# Strand and helix: fitting a minibinder to an ACT domain protein

The target is an ACT domain-containing protein from Eubacteriales, possibly just one domain of it: MAIKQLSIFVENKEGKLVTITDSIANAGIDIRALSVADTQDFGIFRLIVTDPEKAKEALESSGCFVSITQVVGVSIPDEPGSLAKIVNILARYNINIEYMYAFITVSGKEASVVLRVADNEAAEKILTENGVKLLEESDIVKF

The starting design is a 65-residue minibinder: GSSKEIYLVMDVEIFKFDGKSYIKVTYYGISKDPEVIEKLLKRAKRLGKEAVEALRKNNKDYILI

The predicted pose of the binder on its target:
Amino acid sequence: MAIKQLSIFVENKEGKLVTITDSIANAGIDIRALSVADTQDFGIFRLIVTDPEKAKEALESSGCFVSITQVVGVSIPDEPGSLAKIVNILARYNINIEYMYAFITVSGKEASVVLRVADNEAAEKILTENGVKLLEESDIVKF
Amino acid sequence: GSSKEIYLVMDVEIFKFDGKSYIKVTYYGISKDPEVIEKLLKRAKRLGKEAVEALRKNNKDYILI
């Protein structure tokens, strides 16, 4: 099952990250991962949070333009070759990765990887069939 | 942010511009402790290098920036 990413669209990134993170913190929500992307017209903040629906509401109340994007999450051992395996499996089955980000913690022995692909169900099926552990929303909450 | 756990993120963006495909790798740290950041950064850089090598092996036209 795909996990939920916040996609926050901003015209000017200056000072917006602090405003966004403060709004989420004030709502009692933890940030698990952050990715920042630029387009020619605006910036996109991508967040993995413990309560994405509540975070979306809080950010919209603050005037942000927010959407929820479905992404594939995987859990891998933090060992040489583990991430290459993911990339190679997807390439073998002609699934293009639009972006990916990994997040790691001091207390964790694994890396969590977010993958943006065109067809989440196809990617999830292929990864599962090749023995890859998928992340679920409950995994995000307990991190 | 106010995360209770200390995180480091390795980020890989793949995009097309003017008919060419590019890979951009960045790292974000969420900690004020420089020793923790350095330990996590080593792990994150290994992951980033591994992702880039695998991506470029599967499509040699990717340009790393």

The binder's first strand pairs with the target's backbone from Glu98 to Ile104. Alongside it, a binder helix crosses the target's Asp78–Gly81 loop and rests against the target helix carrying Leu83, Ala84 and Val87.

The structures and binding effects described here, however plausible, are computed rather than measured. Each trial makes substitutions in the best binder so far, called the reference.

## The helix face and the paired strand

What does Ser2→Asn/Ala54→Ile do? Predicted affinity falls steeply. In the reference, binder Ser2 only grazes target Asp30, while binder Ala54 nestles against target Ala84 and Val87. The variant cannot be placed reliably on the target, but a branched isoleucine may be too large for the alanine's space.

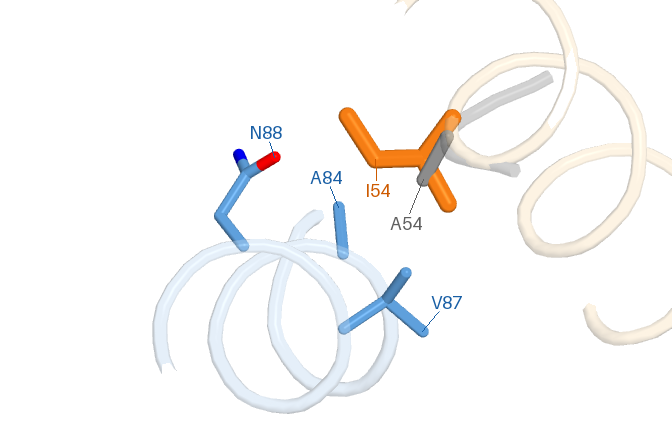
Ala54→Ile, with the old side chain gray, the new one orange, and target Ala84, Val87 and Asn88 blue. Dashes in these pictures mark polar contacts in a single prediction; some don't hold up in repeat predictions, and the text doesn't count them.

How does Ser2→Phe/Val9→Asp/Met10→Glu/Leu47→Phe fare? It is computed to be highly unfavorable, with no dependable bound structure. Binder Val9 ordinarily touches target Ala33 and Tyr101, binder Met10 pairs with target Ala102, and binder Leu47 meets target Leu83. Burying acids in these largely nonpolar surroundings is probably costly.

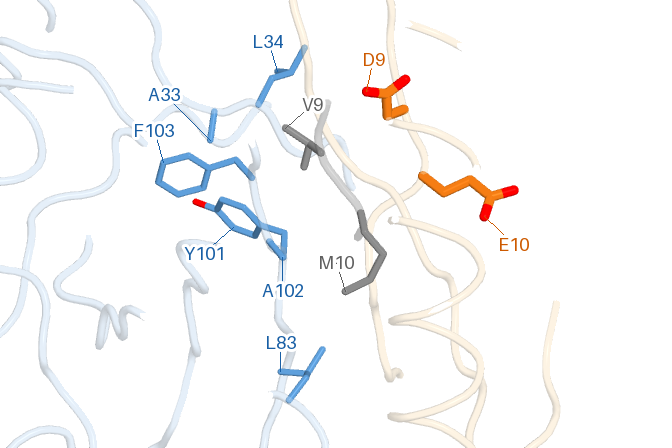
Val9→Asp/Met10→Glu overlaid on the reference pose, near target Ala33, Tyr101 and Ala102.

What about Glu5→Asp/Phe17→Arg/Ile37→Leu/Ala51→Val? Predicted affinity is about the same, so the reference stays. Binder Asp5 keeps the contacts with target Thr105 and Ser107, and positions 17 and 37 make no lasting contact. Binder Val51 meets target Leu83 and Met100 as alanine does, although binder Leu55 loses touch with that methionine.

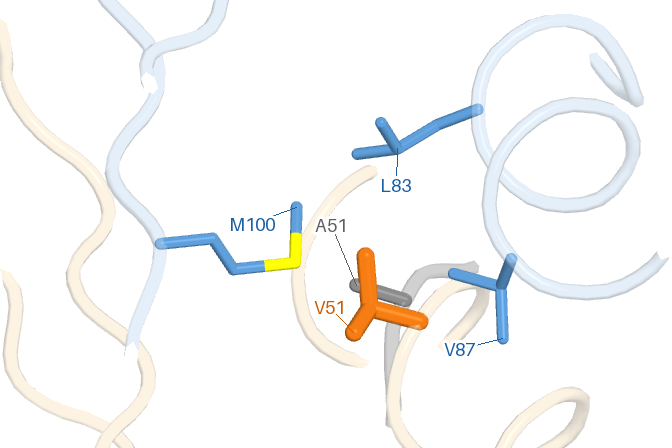
Ala51→Val beside target Leu83, Val87 and Met100.

What follows from Glu5→Ser/Ile6→Arg/Glu13→Asp/Tyr28→Ile? Predicted affinity hardly moves, and nothing is kept. The shorter binder Asp13 still forms a salt bridge with target Arg46. Binder Ser5 lets go of the target, Ile28 trades a hydrogen bond to target Val36 for contact with target Ser35, and binder Ile14 loses its backbone bond to target Glu98.

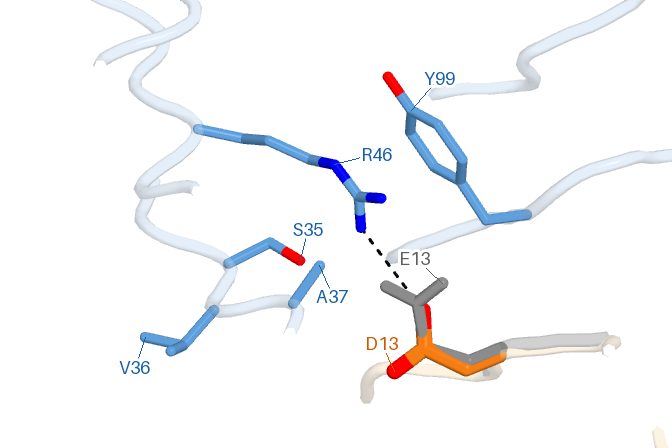
Glu13→Asp near target Ala37, Arg46 and Tyr99.

How does the binder take Leu8→Lys/Glu50→Ala/Ala51→Lys/Leu55→Phe? The set is expected to hurt badly, and no convincing complex emerges. Binder Glu50 normally hydrogen-bonds to the backbone of target Gly81, Leu83 and Ala84, capping the start of a helix, which alanine cannot do. Binder Lys51 would also bring charge against target Leu83 and Met100. Either could contribute, as could the other substitutions.

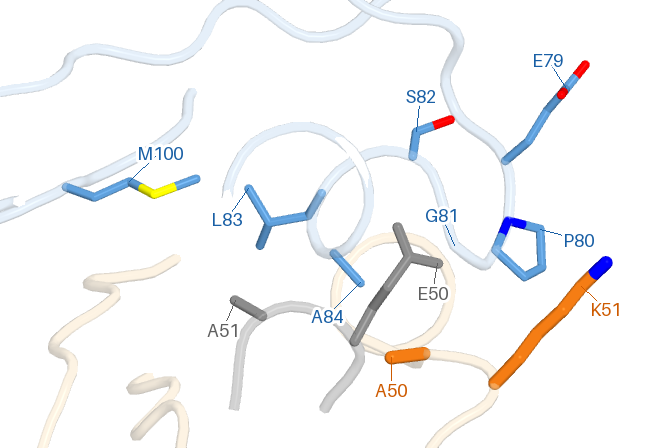
Glu50→Ala/Ala51→Lys beside target Gly81, Leu83, Ala84 and Met100.

Does Glu5→Leu/Leu8→Ile make a difference? It is computed to be roughly neutral and is not retained. Binder Leu5 gives up target Thr105 and Ser107, again suggesting that these loop contacts are dispensable. Binder Ile8 still leans on target Ile104, though without the backbone hydrogen bond.

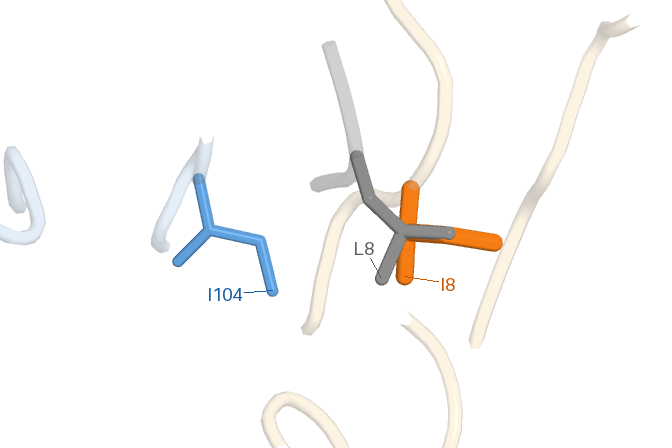
Leu8→Ile next to target Ile104.

## Along the target's acidic loop and helix

What happens with Arg43→Ser/Ala54→Val? Predicted affinity is far lower, and the binder's placement is uncertain. Serine cannot reproduce binder Arg43's salt bridge to target Asp78 and is probably too short to reach the backbone of target Thr105 and Gly108. Valine may also crowd position 54.

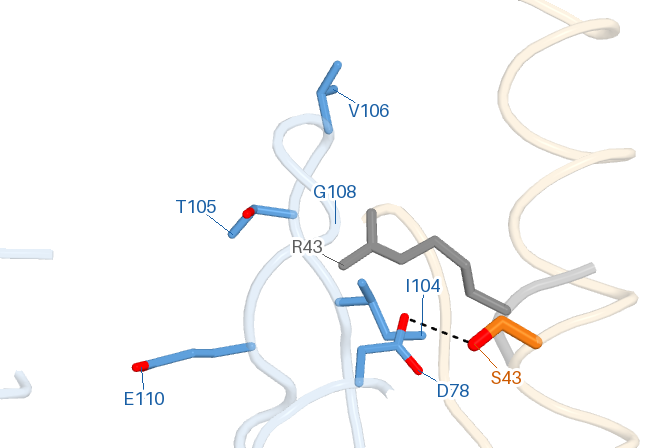
Arg43→Ser near target Asp78, Ile104, Thr105 and Gly108.

Where does Glu5→Val/Glu13→Lys/Arg46→Lys/Glu50→Ile lead? Predicted affinity falls sharply. There is no reliable structure to inspect, but binder Lys13 would face target Arg46 with a like charge. Binder Ile50 cannot cap the target helix, and binder Lys46 may hold target Asp78 less well than arginine does.

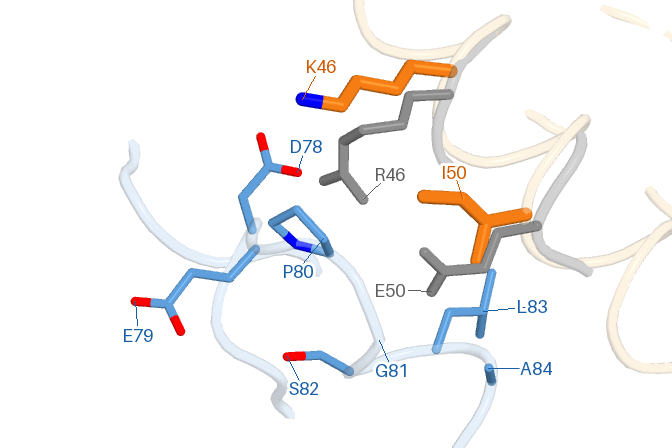
Arg46→Lys/Glu50→Ile along target Asp78 through Ala84.

And Arg46→Asp/Glu50→Phe? Predicted affinity is essentially unchanged, so the starting design remains the reference. Both new side chains rest on target Pro80. Position 46 loses its salt bridge, the helix cap disappears, and packing on target Leu83 and Met100 thins. The contacts do not readily explain this tolerance, though an aromatic ring against proline may compensate.

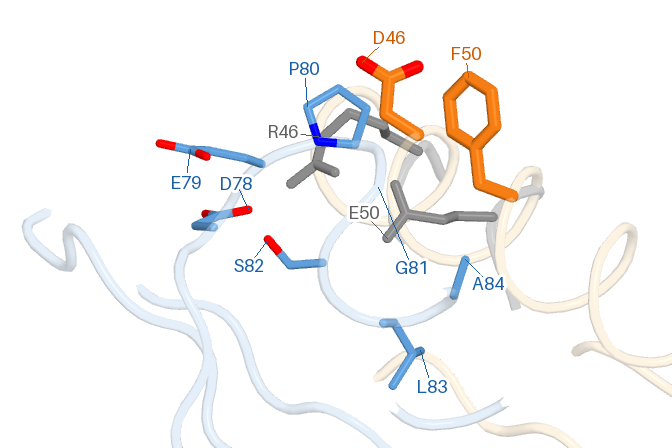
Arg46→Asp/Glu50→Phe beside target Asp78, Pro80 and Leu83.

What comes of Ala54→Trp/Asn58→Phe? The pair is computed to be strongly unfavorable and yields no trustworthy complex. Tryptophan probably collides with target Ala84 and Val87, while phenylalanine cannot make binder Asn58's hydrogen bond to target Asn88.

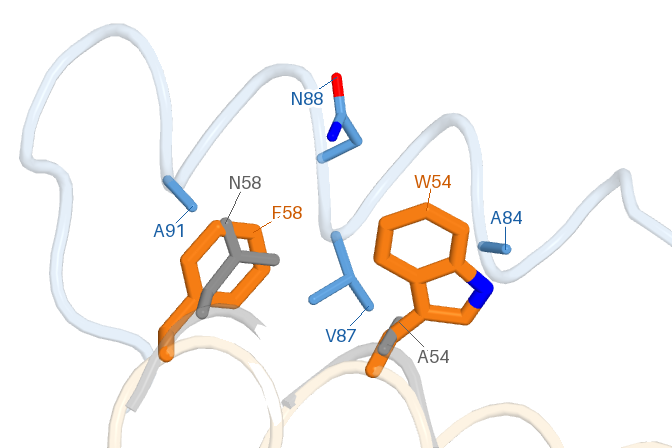
Ala54→Trp/Asn58→Phe against target Ala84, Val87, Asn88 and Ala91.

## The nonpolar center and its polar borders

What is the effect of Ile6→Arg/Asp11→Ser/Val36→Glu/Leu47→Met? Predicted affinity rises, and this variant becomes the reference. Where binder Leu47 touches only target Leu83, the longer, flexible methionine also reaches target Ile104 and Ala111. Binder Arg6 gains a backbone bond to target Val106, binder Glu36 stays against that valine, and binder Ser11 loses the hydrogen bond to target Ser35. Fuller nonpolar packing is a plausible cause, but no substitution is tested alone.

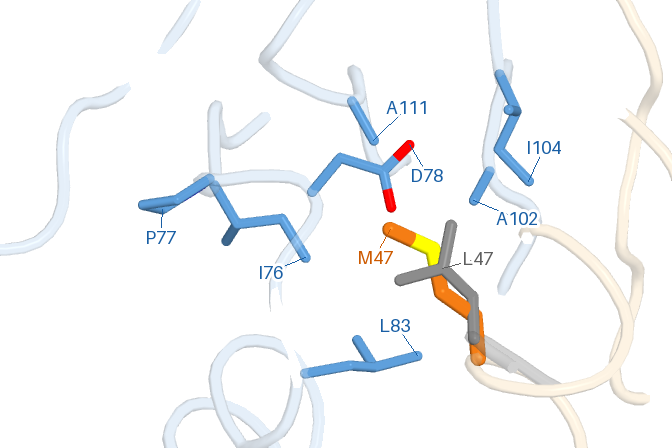
Leu47→Met among target Leu83, Ile104 and Ala111.

How does Glu13→Met/Tyr28→Arg/Arg46→Lys/Asn58→Leu compare? Predicted affinity is much lower. Binder Met13 drops the salt bridge to target Arg46, and binder Lys46 drops the one to target Asp78. Binder Arg28 and Leu58 still touch the target but lack the hydrogen bonds to its Val36 and Asn88. These polar losses probably add up.

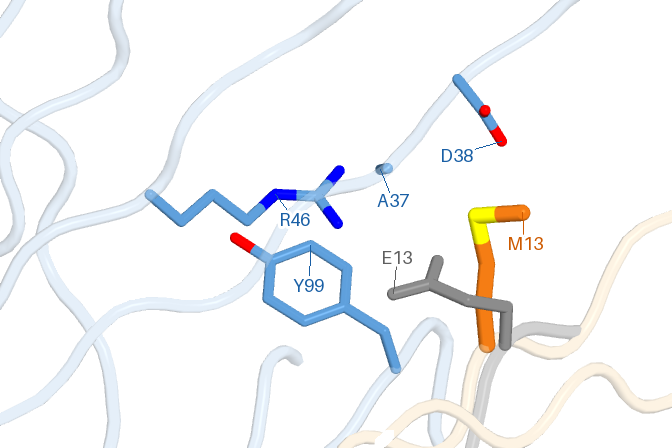
Glu13→Met near target Ala37, Arg46 and Tyr99.

What does Met10→His/Glu50→Ala bring? It is expected to hurt greatly. Binder His10 preserves the backbone pairing with target Ala102, but binder Ala50 abandons the helix cap and only brushes target Pro80 and Ala84. Unlike phenylalanine, alanine may offer too little surface in exchange, although histidine could share the blame.

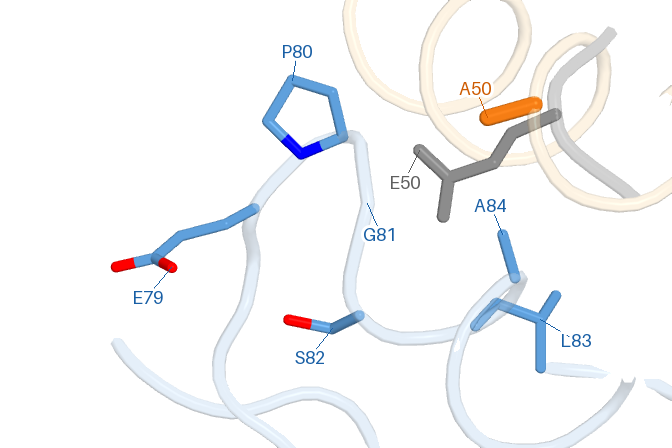
Glu50→Ala beside target Glu79 through Ala84.

What if the change is Glu36→Lys/Arg43→Glu? Predicted affinity falls. Binder Lys36 remains against target Val106. Binder Glu43, however, puts a negative charge near target Asp78 in place of a salt bridge, making repulsion a likely contributor.

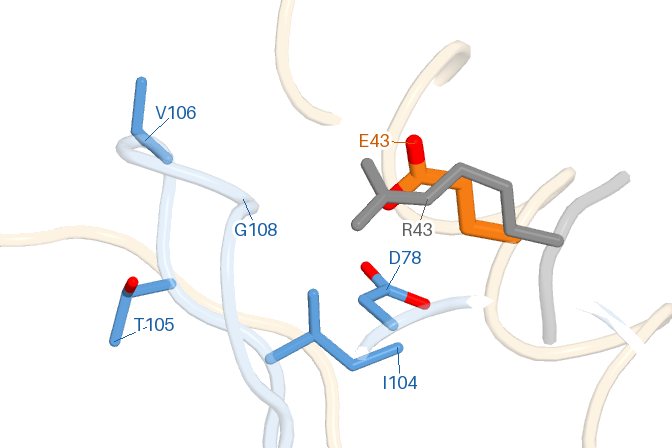
Arg43→Glu near target Asp78, Ile104 and Thr105.

How does Phe17→Leu/Ala51→Glu turn out? It is computed to be very unfavorable, with no credible binding arrangement. In the reference, binder Phe17 touches target Gln40 and binder Ala51 touches target Leu83. Together with the valine and lysine variants, this suggests that position 51 accepts a small nonpolar group but not a long, charged one.

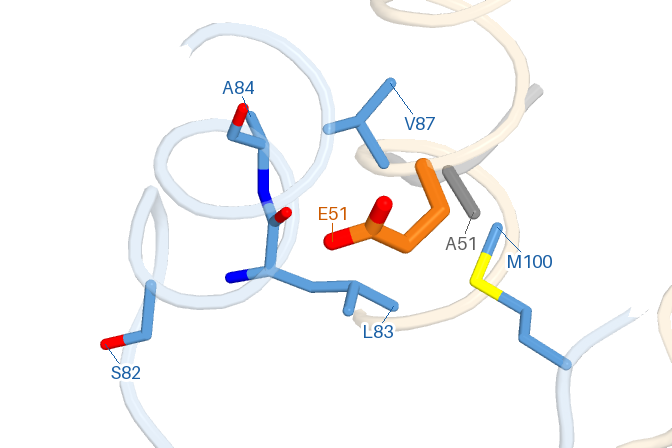
Ala51→Glu overlaid on the reference pose, near target Leu83, Val87 and Met100.

What about Lys4→Phe/Met47→Glu? Predicted affinity falls a long way. Binder Phe4 loses lysine's contact with target Phe143. Binder Glu47 leaves target Ile104 and Ala111 and merely skims target Glu79 through Leu83, while binder Arg43 and Glu50 also shed contacts. A carboxylate seems poorly suited to the methionine's nonpolar pocket.

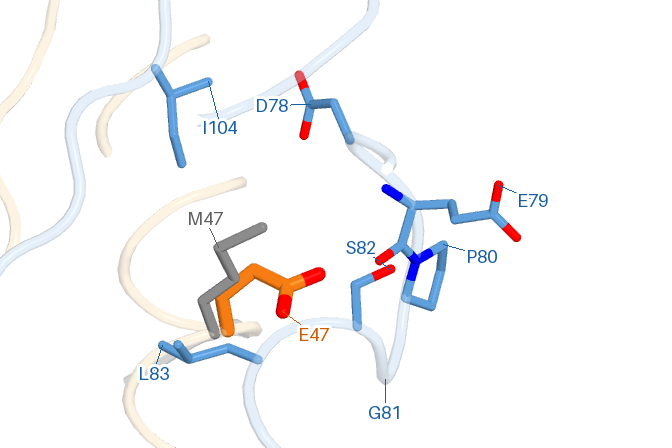
Met47→Glu near target Glu79, Leu83 and Ile104.

What results from Arg43→Met/Leu55→Trp? The pair is expected to hurt, and the reference stands. Binder Trp55 adds target Ile97 to its partners, target Val87 and Met100. Binder Met43 still covers target Ile104 but forfeits the bonds to target Asp78 and Thr105, a loss that may outweigh any added packing.

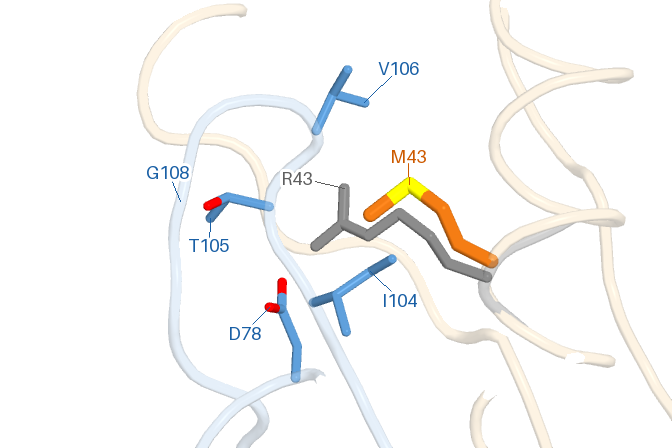
Arg43→Met beside target Asp78, Ile104 and Thr105.

## The face of the target's sheet

What does Glu13→Asp/Tyr28→Thr do? Predicted affinity is higher, and both substitutions are kept. Binder Asp13 holds the salt bridge to target Arg46 while releasing target Ala37 and Tyr99, and binder Thr28 scarcely reaches target Val36. Binder Ser11 now bonds to target Ser35, binder Ala51 regains target Met100, and binder Arg6 loses its backbone bond. Smaller side chains may let the surfaces settle, but the contacts give no clear explanation: the Ser11 bond also appears in poorer variants.

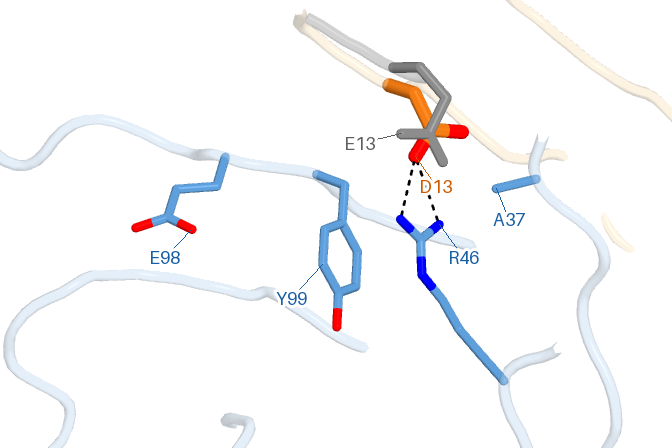
Glu13→Asp among target Ala37, Arg46, Glu98 and Tyr99.

## What this target wants

The best design carries Ile6→Arg/Asp11→Ser/Glu13→Asp/Tyr28→Thr/Val36→Glu/Leu47→Met, and its predicted affinity is far higher than the starting design's.

Its sequence is: GSSKERYLVMSVDIFKFDGKSYIKVTYTGISKDPEEIEKLLKRAKRMGKEAVEALRKNNKDYILI

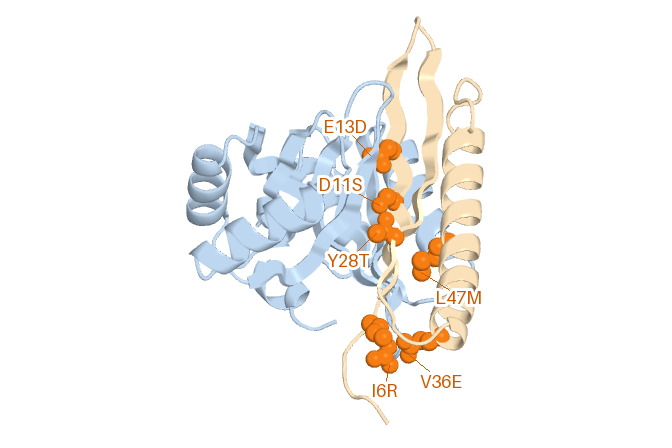
The final complex, with the target pale blue, the binder pale orange and side chains that differ from the start as orange spheres.

The predictions favor a binder strand whose positions 8, 10, 12 and 14 pair with the backbone of target Ile104, Ala102, Met100 and Glu98, plus an acid at binder position 13 facing target Arg46. On the binder helix, they favor arginine at 43 for target Asp78, methionine at 47 for the pocket of target Leu83, Ile104 and Ala111, a small nonpolar residue at 51 and alanine at 54.

The best design also keeps binder Leu55 against target Val87 and Met100, and binder Asn58 bonded to target Asn88. Binder Arg46 and Glu50 suit the target's loop and helix start, although aspartate and phenylalanine together are computed to serve about as well.

Because every trial combines substitutions, these preferences remain inferences. With that caution, the predictions argue against added bulk at binder position 54, charge at 47 or 51, acids at 9 and 10, alanine at 50, and removing either the acid at 13 or the arginine at 43.